# Mutating a minibinder against a DUF2241 domain-containing protein

The binder covered a mostly helical surface of a DUF2241 domain-containing protein from Actinomycetaceae, where a tryptophan and several aliphatic side chains lay among charged residues. All structures were models, and every effect on binding was calculated rather than measured.

Target sequence: MLSDSIYVMTETHALDQILATLDPTNAGEYVFAIVDEVPAGTHPFAVIRDEDKLTAVLPVDEAEAAGLPTEKRYAHIFLGLQADLDSIGITATIAQILSARSIAANPIACARHDHFFVQADRAQEAAALIADLGKNARGWLPNA

Starting binder: SEARRRIVRQMAALVAQARRIEGPELDEINRILLRVKILIGLGQDGFRDLAERVDSMSDEEFDRFLDAVLEEARRQ

Predicted complex (target, then binder):
């Protein structure tokens, strides 16, 4: 049934189980705007206090309407997986996969989901690499 | 020590499983996944100096390390 190898390094079994559920999708394009306050009428993905300024992660069309720069665009790669903020190895593995192909990883961790933002022109490649990671992680799971 | 023998067996089990999945030559993604798994285990068990070395290894160095782990596990 189960061997000693299956019980070894318990955190790595949790890693495989979570990564195996990866189902990356491109959830739209965003900008990371530096602002003093969130522009009225916008619906940011995130607002982060970064010292004396805010970073507002805004859909490109909302940033344009607010008169903000939109030349640096990032694709929101929605991972689909749910991970506890205390999970170990998820962000590191994804960032390493992307880094190996010279793709900058911009993670935003949320209470239920992890999200990655990558340069818009690398979105398709990033999504494919993350999907391949999920496929490889499934190979580690016990056969049913 | 017993702790060292245990971690060597644990790493060897991971290597054996990776090779069952893909054979003796790992592709880029599976090599990265295996390295992360080893680093997590080494960190959990307090082998921080070894974890730092494994983290900094080139792919060739890492492949040689995996062979050394399997060889040491066989001698136990």
């Amino acid at each position: 049934m189960l061997s000693d190898s299956i019980y070894v390094m318990t955190e790595t079994h949790a890693l495989d189980q979570i990564l195996a559920t990866l189902d990356p999708t491109n959830a739209g394009e965003y900008v990371f705007a530096i602002v003093d306050e969130v522009p009225a009428g916008t619906h940011p993905f995130a607002v982060i206090r970064d010292e004396d300024k805010l970073t507002a992660v805004l859909p490109v069309d909302e940033a344009e309407a607010a008169g903000l720069p939109t030349e640096k665009r990032y694709a929101h790669i929605f991972l689909g997986l749910q991970a506890d903020l205390d999970s170990i190895g998820i962000t590191a593995t994804i960032a390493q996969i992307l880094s190996a192909r010279s793709i900058a990883a911009n993670p935003i961790a949320c209470a239920r989901h992890d999200h990655f933002f990558v340069q818009a022109d690398r979105a398709q490649e990033a999504a494919a690499l993350i999907a391949d990671l999920g496929k490889n992680a499934r190979g580690w799971l016990p056969n049913a | 020590s017993e702790a060292r023998r245990r971690i060597v067996r644990q790493m060897a089990a991971l290597v054996a499983q990776a090779r069952r999945i893909e054979g003796p030559e790992l592709d880029e993604i599976n090599r990265i996944l295996l390295r992360v798994k080893i680093l997590i285990g080494l960190g959990q068990d307090g082998f921080r100096d070894l974890a730092e070395r494994v983290d900094s290894m080139s792919d060739e160095e890492f492949d040689r390390f995996l062979d050394a782990v399997l060889e040491e596990a066989r001698r136990q």

At the start, binder helix 1 lay against target Trp140, while helix 2 ran from target Arg101 across Ile97 and Leu133 toward Asp16. Each step introduced mutations into the template, meaning the best binder so far, and was compared with it. Mutations were carried forward only where stated.

1. With p.Asp27Ser and p.Gly41Leu, predicted affinity was higher, and both entered the template. Binder loop residue 27 only grazed target Asn136 before and after, and position 41 had no stable target contact either way. The contacts did not explain the gain, though replacing glycine may have steadied helix 2.

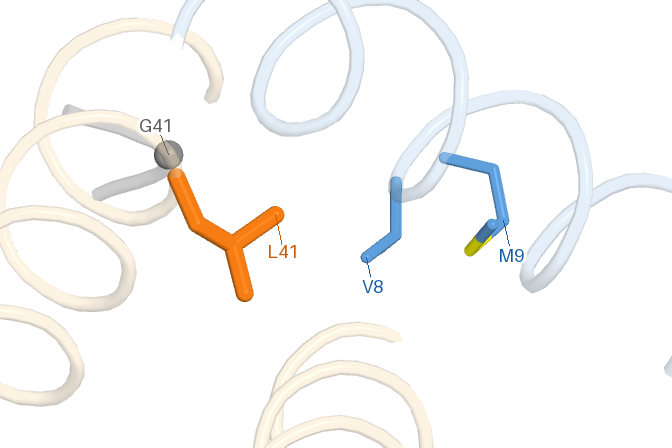
The p.Gly41Leu site, with the old residue in gray, the new side chain in orange and target Val8 and Met9 in blue. Dashes in these pictures mark polar contacts in a single prediction; only those that persist from model to model count as bonds in the text.

2. The pair p.Gln17Asn and p.Glu28Arg lowered predicted affinity. In helix 1, the shorter Asn17 still touched target Trp140 but lost the hydrogen bond to its backbone. In helix 2, Arg28 replaced a salt bridge to target Arg101 with two positive charges close together. Either change could account for the loss.

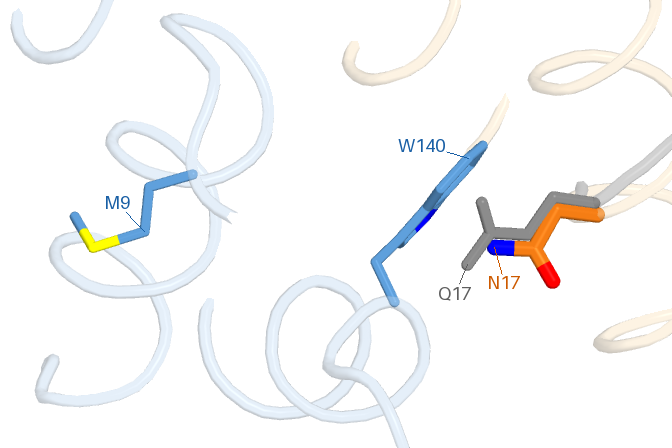
Mutation p.Gln17Asn beside target Met9 and Trp140.

3. After p.Lys37Gln and p.Asp55Gln, predicted affinity was much lower, and the binder could not be placed reliably. Lys37 in helix 2 had rested against target Thr12 and Trp140 and formed a salt bridge with Asp16, whereas Asp55 in helix 3 had only brushed target Gln96. Losing the lysine seemed the likelier cause.

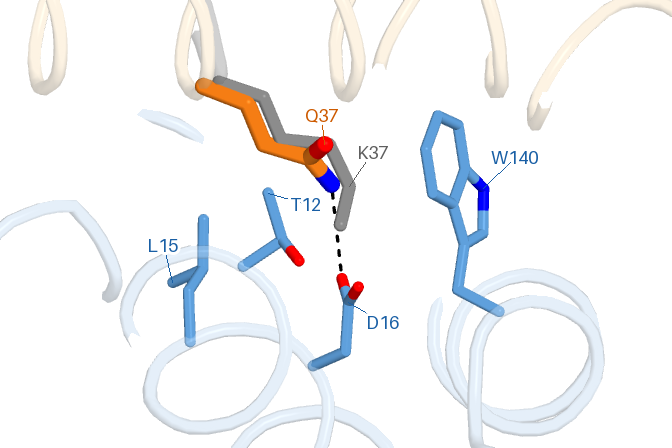
Mutation p.Lys37Gln among target Thr12, Leu15, Asp16 and Trp140.

4. Combining p.Ala18Leu and p.Glu22Tyr in helix 1 gave lower predicted affinity. Leu18 stayed on target Trp140, and Tyr22 gained packing and a backbone hydrogen bond at target Asn136. However, binder Ile21 lost contact with Trp140, and binder Asn30 moved its hydrogen bond from Trp140 to Asn136, suggesting a disturbed fit around the ring.

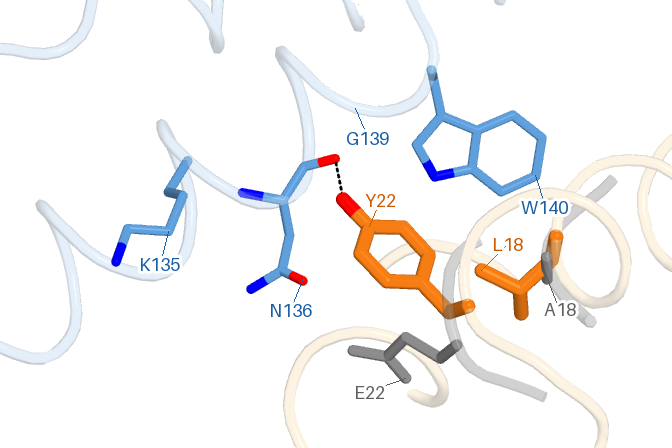
Mutations p.Glu22Tyr and p.Ala18Leu near target Asn136, Gly139 and Trp140.

5. Mutations p.Arg9Glu and p.Ile40Glu left predicted affinity lower. Position 9 in helix 1 had no lasting target contact. In helix 2, Ile40 had packed against target Ile88, but Glu40 only skimmed target Thr12 and Leu15, and binder Val36 left target Thr93. A carboxylate probably suited this largely nonpolar patch poorly.

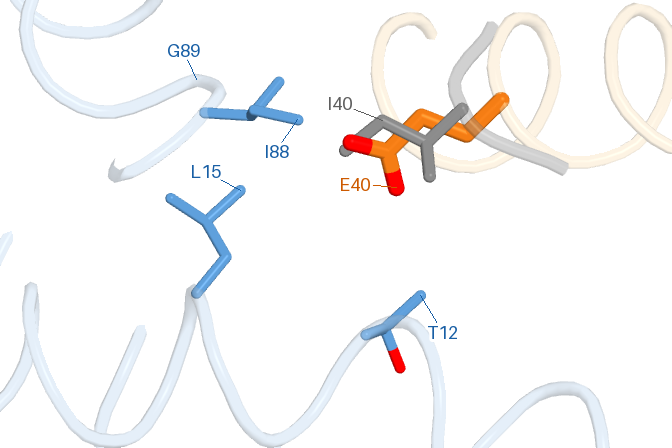
Mutation p.Ile40Glu with target Thr12, Leu15 and Ile88.

6. For p.Ala18Met with p.Ile21Phe, predicted affinity was lower. Both larger helix 1 residues kept their target partners: Trp140 for Met18, and Gly139 and Trp140 for Phe21. Binder Asn30 and Leu34 gained contacts with target Asn136 and Trp140, respectively, but binder Leu33 lost target Ala137. The added bulk may have changed how helix 2 sat.

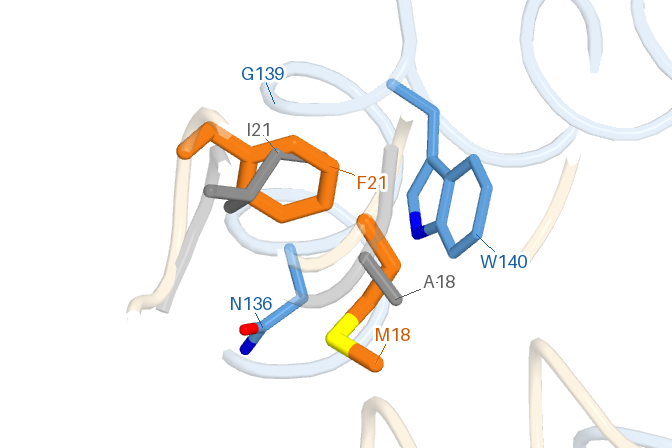
Mutations p.Ile21Phe and p.Ala18Met beside target Asn136, Gly139 and Trp140.

7. Together, p.Ile21Leu, p.Glu22Ser, p.Asn30Pro and p.Ile40Met gave higher predicted affinity and were all kept. Leu21 still covered target Gly139 and Trp140, and Ser22 hydrogen-bonded to target Asn136. Pro30 gave up a hydrogen bond to Trp140 and leaned on Asn136. The long, flexible Met40 reached target Glu11, Thr12 and Leu15 as well as Ile88. Binder Leu14 also met target Trp140, and binder Ile29 traded target Asn136 for Leu129. Broader packing plausibly helped, but no single mutation could be credited.

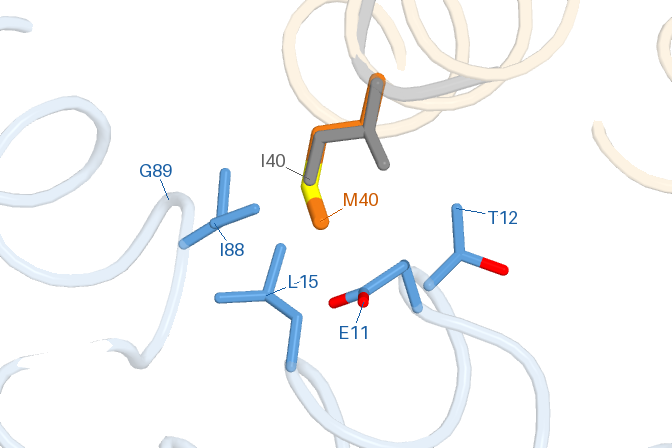
Mutation p.Ile40Met among target Glu11, Thr12, Leu15 and Ile88.

8. The set p.Leu14Val, p.Ile32Ser, p.Leu33Asn and p.Lys37Asn made predicted affinity far lower, with no dependable binding arrangement. Leu14 had touched target Trp140, Ile32 target Gln96 and Ile97, and Leu33 target Leu133, Asn136 and Ala137. Smaller or more polar residues presumably stripped away much of this packing, along with the salt bridge from Lys37 to target Asp16.

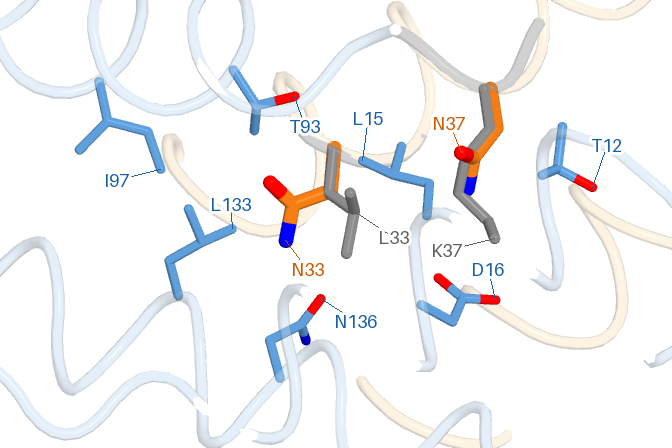
Mutations p.Leu33Asn and p.Lys37Asn, overlaid on the template's pose, near target Asp16, Ile97 and Leu133.

9. With p.Pro30Gln and p.Met40Ile, predicted affinity was essentially unchanged, and the template stood. Gln30 added hydrogen bonds to target Asn136 and Trp140, while Ile40 kept target Thr12 and Ile88 but lost Glu11 and Leu15. Binder Leu33 also parted from target Leu133. New polar bonds may have offset the reduced packing.

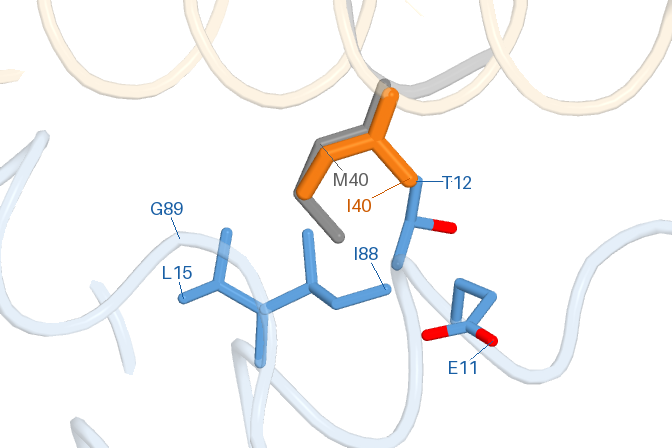
Mutation p.Met40Ile beside target Glu11, Thr12, Leu15 and Ile88.

10. Introducing p.Gln17Ser and p.Lys37Val lowered predicted affinity sharply and left the binder's placement uncertain. Both original residues had lain against target Trp140. Their short replacements probably covered the ring less well, and valine had no charge to offer target Asp16.

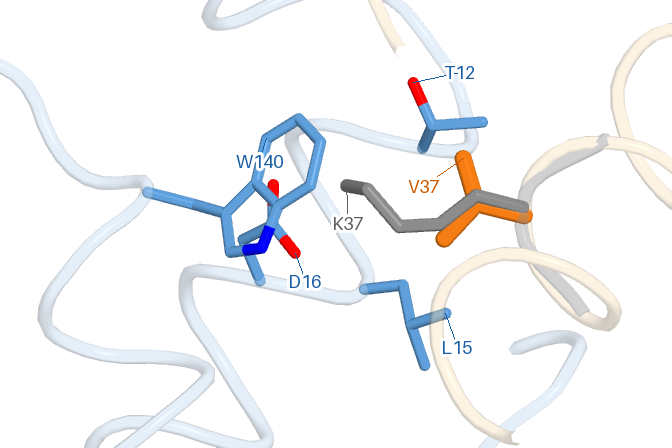
Mutation p.Lys37Val, superimposed on the template's pose, with target Thr12, Asp16 and Trp140.

11. The reversions p.Leu21Ile and p.Pro30Asn yielded lower predicted affinity. Ile21 kept target Gly139 and Trp140, and Asn30 regained its hydrogen bond to Trp140. Binder Ile29 moved from target Leu129 to Asn136, and binder Met40 lost target Leu15. The restored bond apparently did not compensate for poorer nonpolar packing along helix 2.

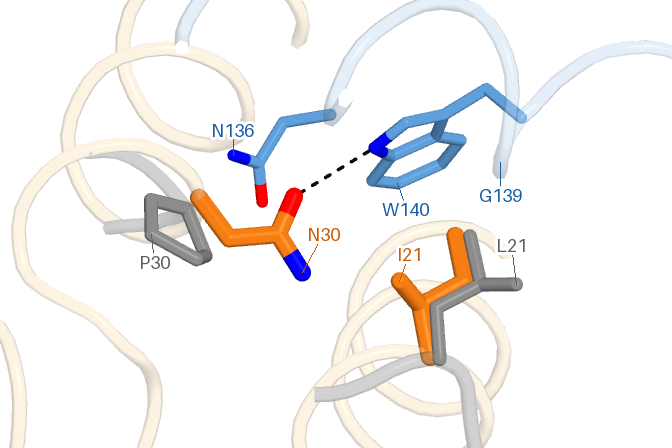
Mutations p.Leu21Ile and p.Pro30Asn near target Asn136, Gly139 and Trp140.

12. After p.Ala18Glu and p.Leu33Arg, predicted affinity was far lower, and no trustworthy complex emerged. Ala18 had faced target Trp140, and Leu33 had sat on target Leu133, Asn136 and Ala137. Fitting larger, charged groups into these packed positions was probably costly, since burial separates them from water.

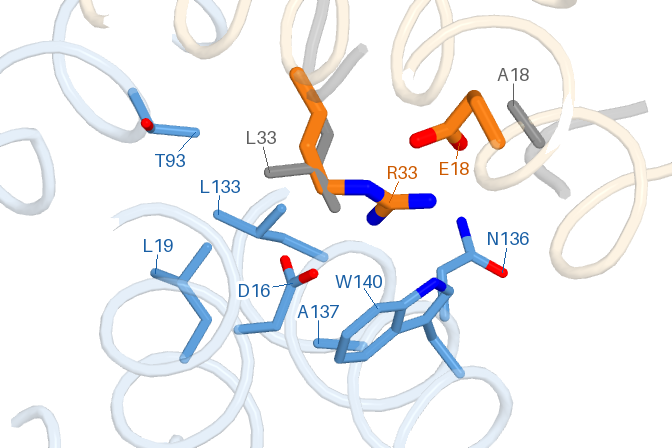
Mutations p.Leu33Arg and p.Ala18Glu among target Asp16, Leu133, Ala137 and Trp140.

13. Mutations p.Gln10Ile, p.Met11Ile and p.Ala51Arg produced higher predicted affinity and joined the template. At this step, neither positions 10 and 11 in helix 1 nor position 51 in helix 3 touched the target consistently, before or after mutation. Direct contacts left the gain unexplained.

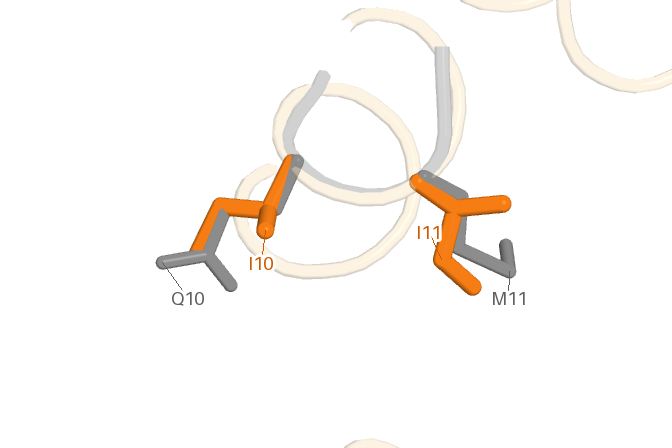
Mutations p.Gln10Ile and p.Met11Ile, with no target residue near enough to draw.

14. Pairing p.Ala13Glu with p.Ala18Met in helix 1 gave much lower predicted affinity. Ala13 had touched target Leu2, whereas Glu13 found no stable partner. Met18 remained on target Trp140, but binder Ser22 lost its hydrogen bond to target Asn136. The alanines may have allowed a closer fit, although these modest contact changes did not fully explain so large a drop.

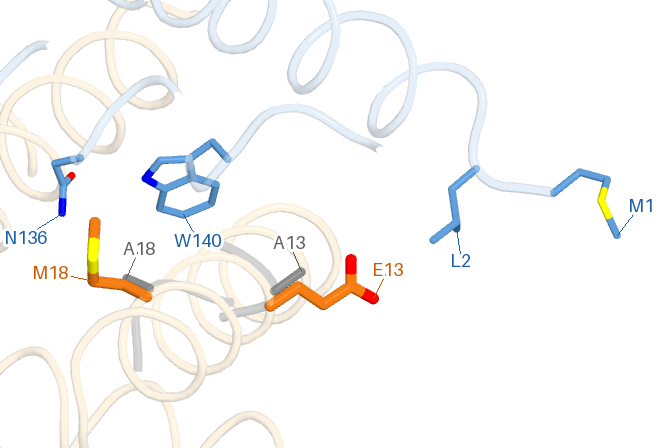
Mutations p.Ala13Glu and p.Ala18Met with target Met1, Leu2, Asn136 and Trp140.

15. With p.Gln17Lys and p.Leu39Gln, predicted affinity was higher, and both were carried forward. Lys17 kept the packing on target Trp140, hydrogen-bonded to its backbone, lay against target Tyr7 and formed a salt bridge with target Asp4. Gln39 in helix 2 merely grazed target Gln96, where leucine had made no lasting contact. Lysine, with a nonpolar stem for the rings and a charged tip for the acid, was the likelier contributor, though it was not tested alone.

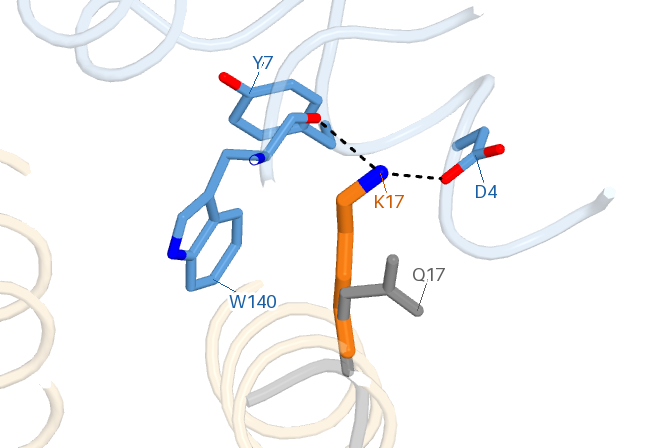
Mutation p.Gln17Lys among target Asp4, Tyr7 and Trp140.

16. The combination of p.Leu14Arg, p.Glu28Val and p.Leu33Phe lowered predicted affinity. Phe33 reached further, adding target Leu15, Asp16, Leu19 and Trp140. However, Arg14 lost target Tyr7, Val28 lost the salt bridge to target Arg101, and binder Lys17 lost its bridge to target Asp4, which now lay near the like-charged binder Asp45. These changes obscured any effect of phenylalanine itself.

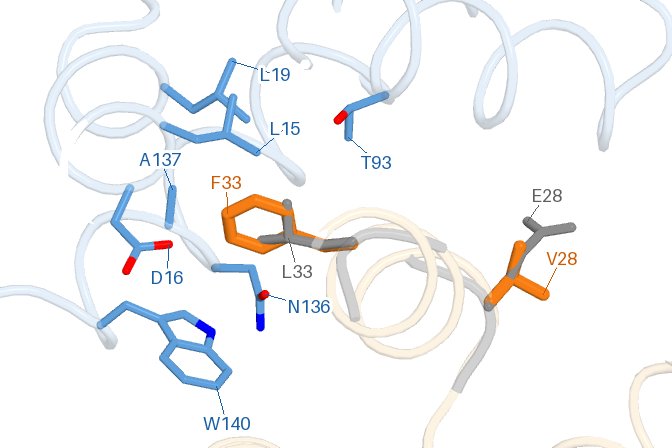
Mutations p.Leu33Phe and p.Glu28Val with target Leu15, Leu19, Ala137 and Trp140.

17. Following p.Arg20Gln, p.Pro30Asn, p.Lys37Arg and p.Leu41Gln, predicted affinity was much lower. Gln20 lost a hydrogen bond to target Ser3, and Gln41 lost the packing that Leu41 had by then made on target Thr10. Asn30 traded target Asn136 for a hydrogen bond to Trp140, and Arg37 preserved lysine's contacts. Yet the binder shifted, taking its Leu14 off target Trp140 and breaking the bonds from its Lys17 to target Asp4 and Trp140. A loosened helix 1 probably contributed.

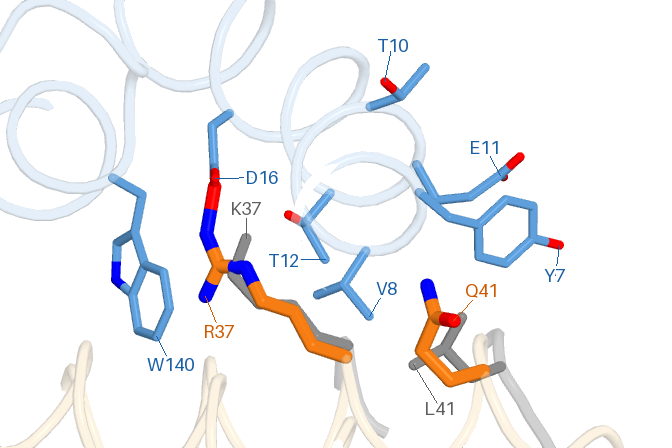
Mutations p.Lys37Arg and p.Leu41Gln near target Val8, Thr10, Asp16 and Trp140.

18. For p.Ile10Tyr with p.Lys37Met, predicted affinity was far lower. Position 10 left target Ile6, which it had come to touch, and hydrogen-bonded to target Thr12 and the Met9 backbone. Met37 packed against target Thr12, Asp16 and Trp140 but could not form a salt bridge. The binder moved, and its Lys17 lost the bridge to target Asp4. The new contacts apparently could not replace those charge pairs.

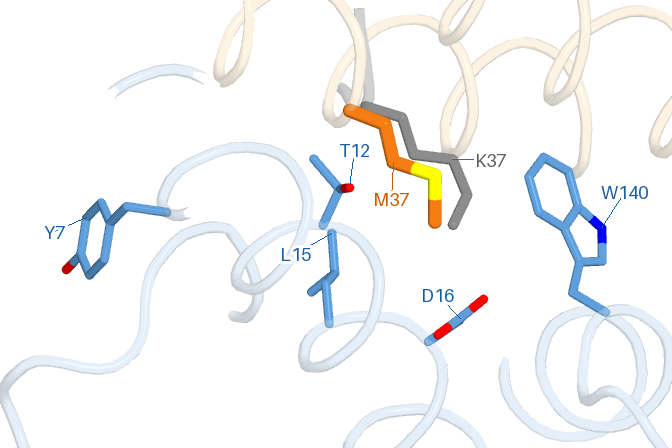
Mutation p.Lys37Met beside target Tyr7, Thr12, Asp16 and Trp140.

19. Mutations p.Ala18Gly and p.Leu33Tyr greatly lowered predicted affinity, and the binding geometry became uncertain. Glycine removed the methyl group facing target Trp140 and may have destabilized helix 1. Tyrosine brought a bulky ring and a hydroxyl where leucine had fitted against target Leu133, Asn136 and Ala137. Their effects could not be separated.

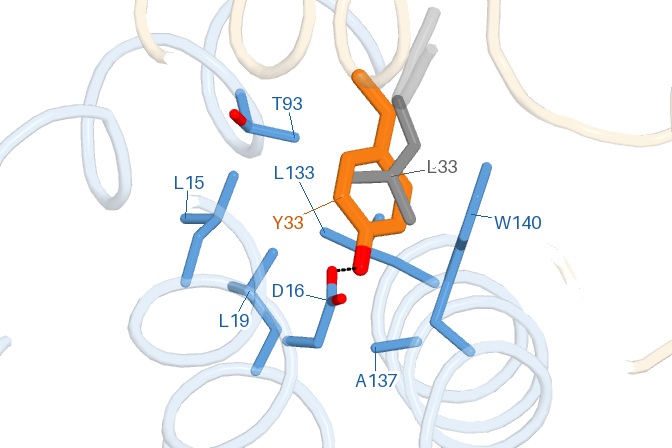
Mutation p.Leu33Tyr among target Leu19, Leu133, Ala137 and Trp140.

The template from step 15 was the best design overall, with a confidently modelled interface and much higher predicted affinity than the start. It carried the mutations of steps 1, 7, 13 and 15.

Final binder: SEARRRIVRIIAALVAKARRLSGPELSEIPRILLRVKIQMLLGQDGFRDLRERVDSMSDEEFDRFLDAVLEEARRQ

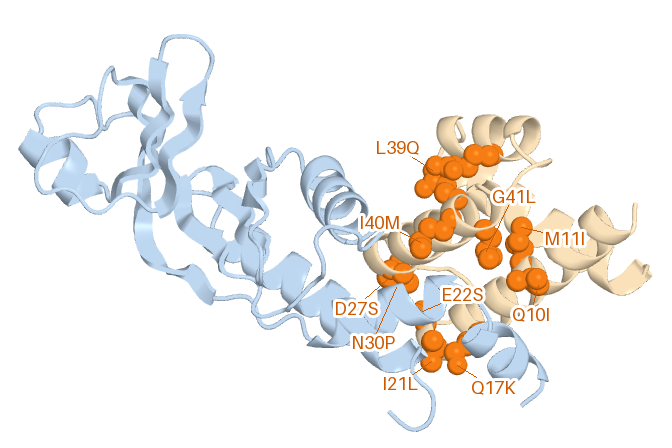
The final complex, with the target in pale blue, the binder in pale orange and side chains that differ from the start as orange spheres.

The predictions favored a binder that surrounded target Trp140 with Leu14, Ala18, Leu21, Leu34 and the stems of Lys17 and Lys37. Along helix 2 they favored nonpolar side chains: Ile29 and Ile32 on target Ile97, Leu33 on target Leu133 and Ala137, Val36 on target Thr93, and Met40 on target Leu15 and Ile88. Binder Ser22 and Pro30 met target Asn136, although Gln30 combined with Ile40 did about as well. Complementary charges completed the interface, with binder Lys17, Glu28 and Lys37 paired to target Asp4, Arg101 and Asp16, respectively.

The predictions disfavored breaking those charge pairs, placing an acid at binder position 40, or making position 33 polar. Every variant that replaced binder Ala18, Leu33 or Lys37 had lower predicted affinity, even when it gained contacts. Because mutations always came in groups, these preferences for individual positions remained inferences.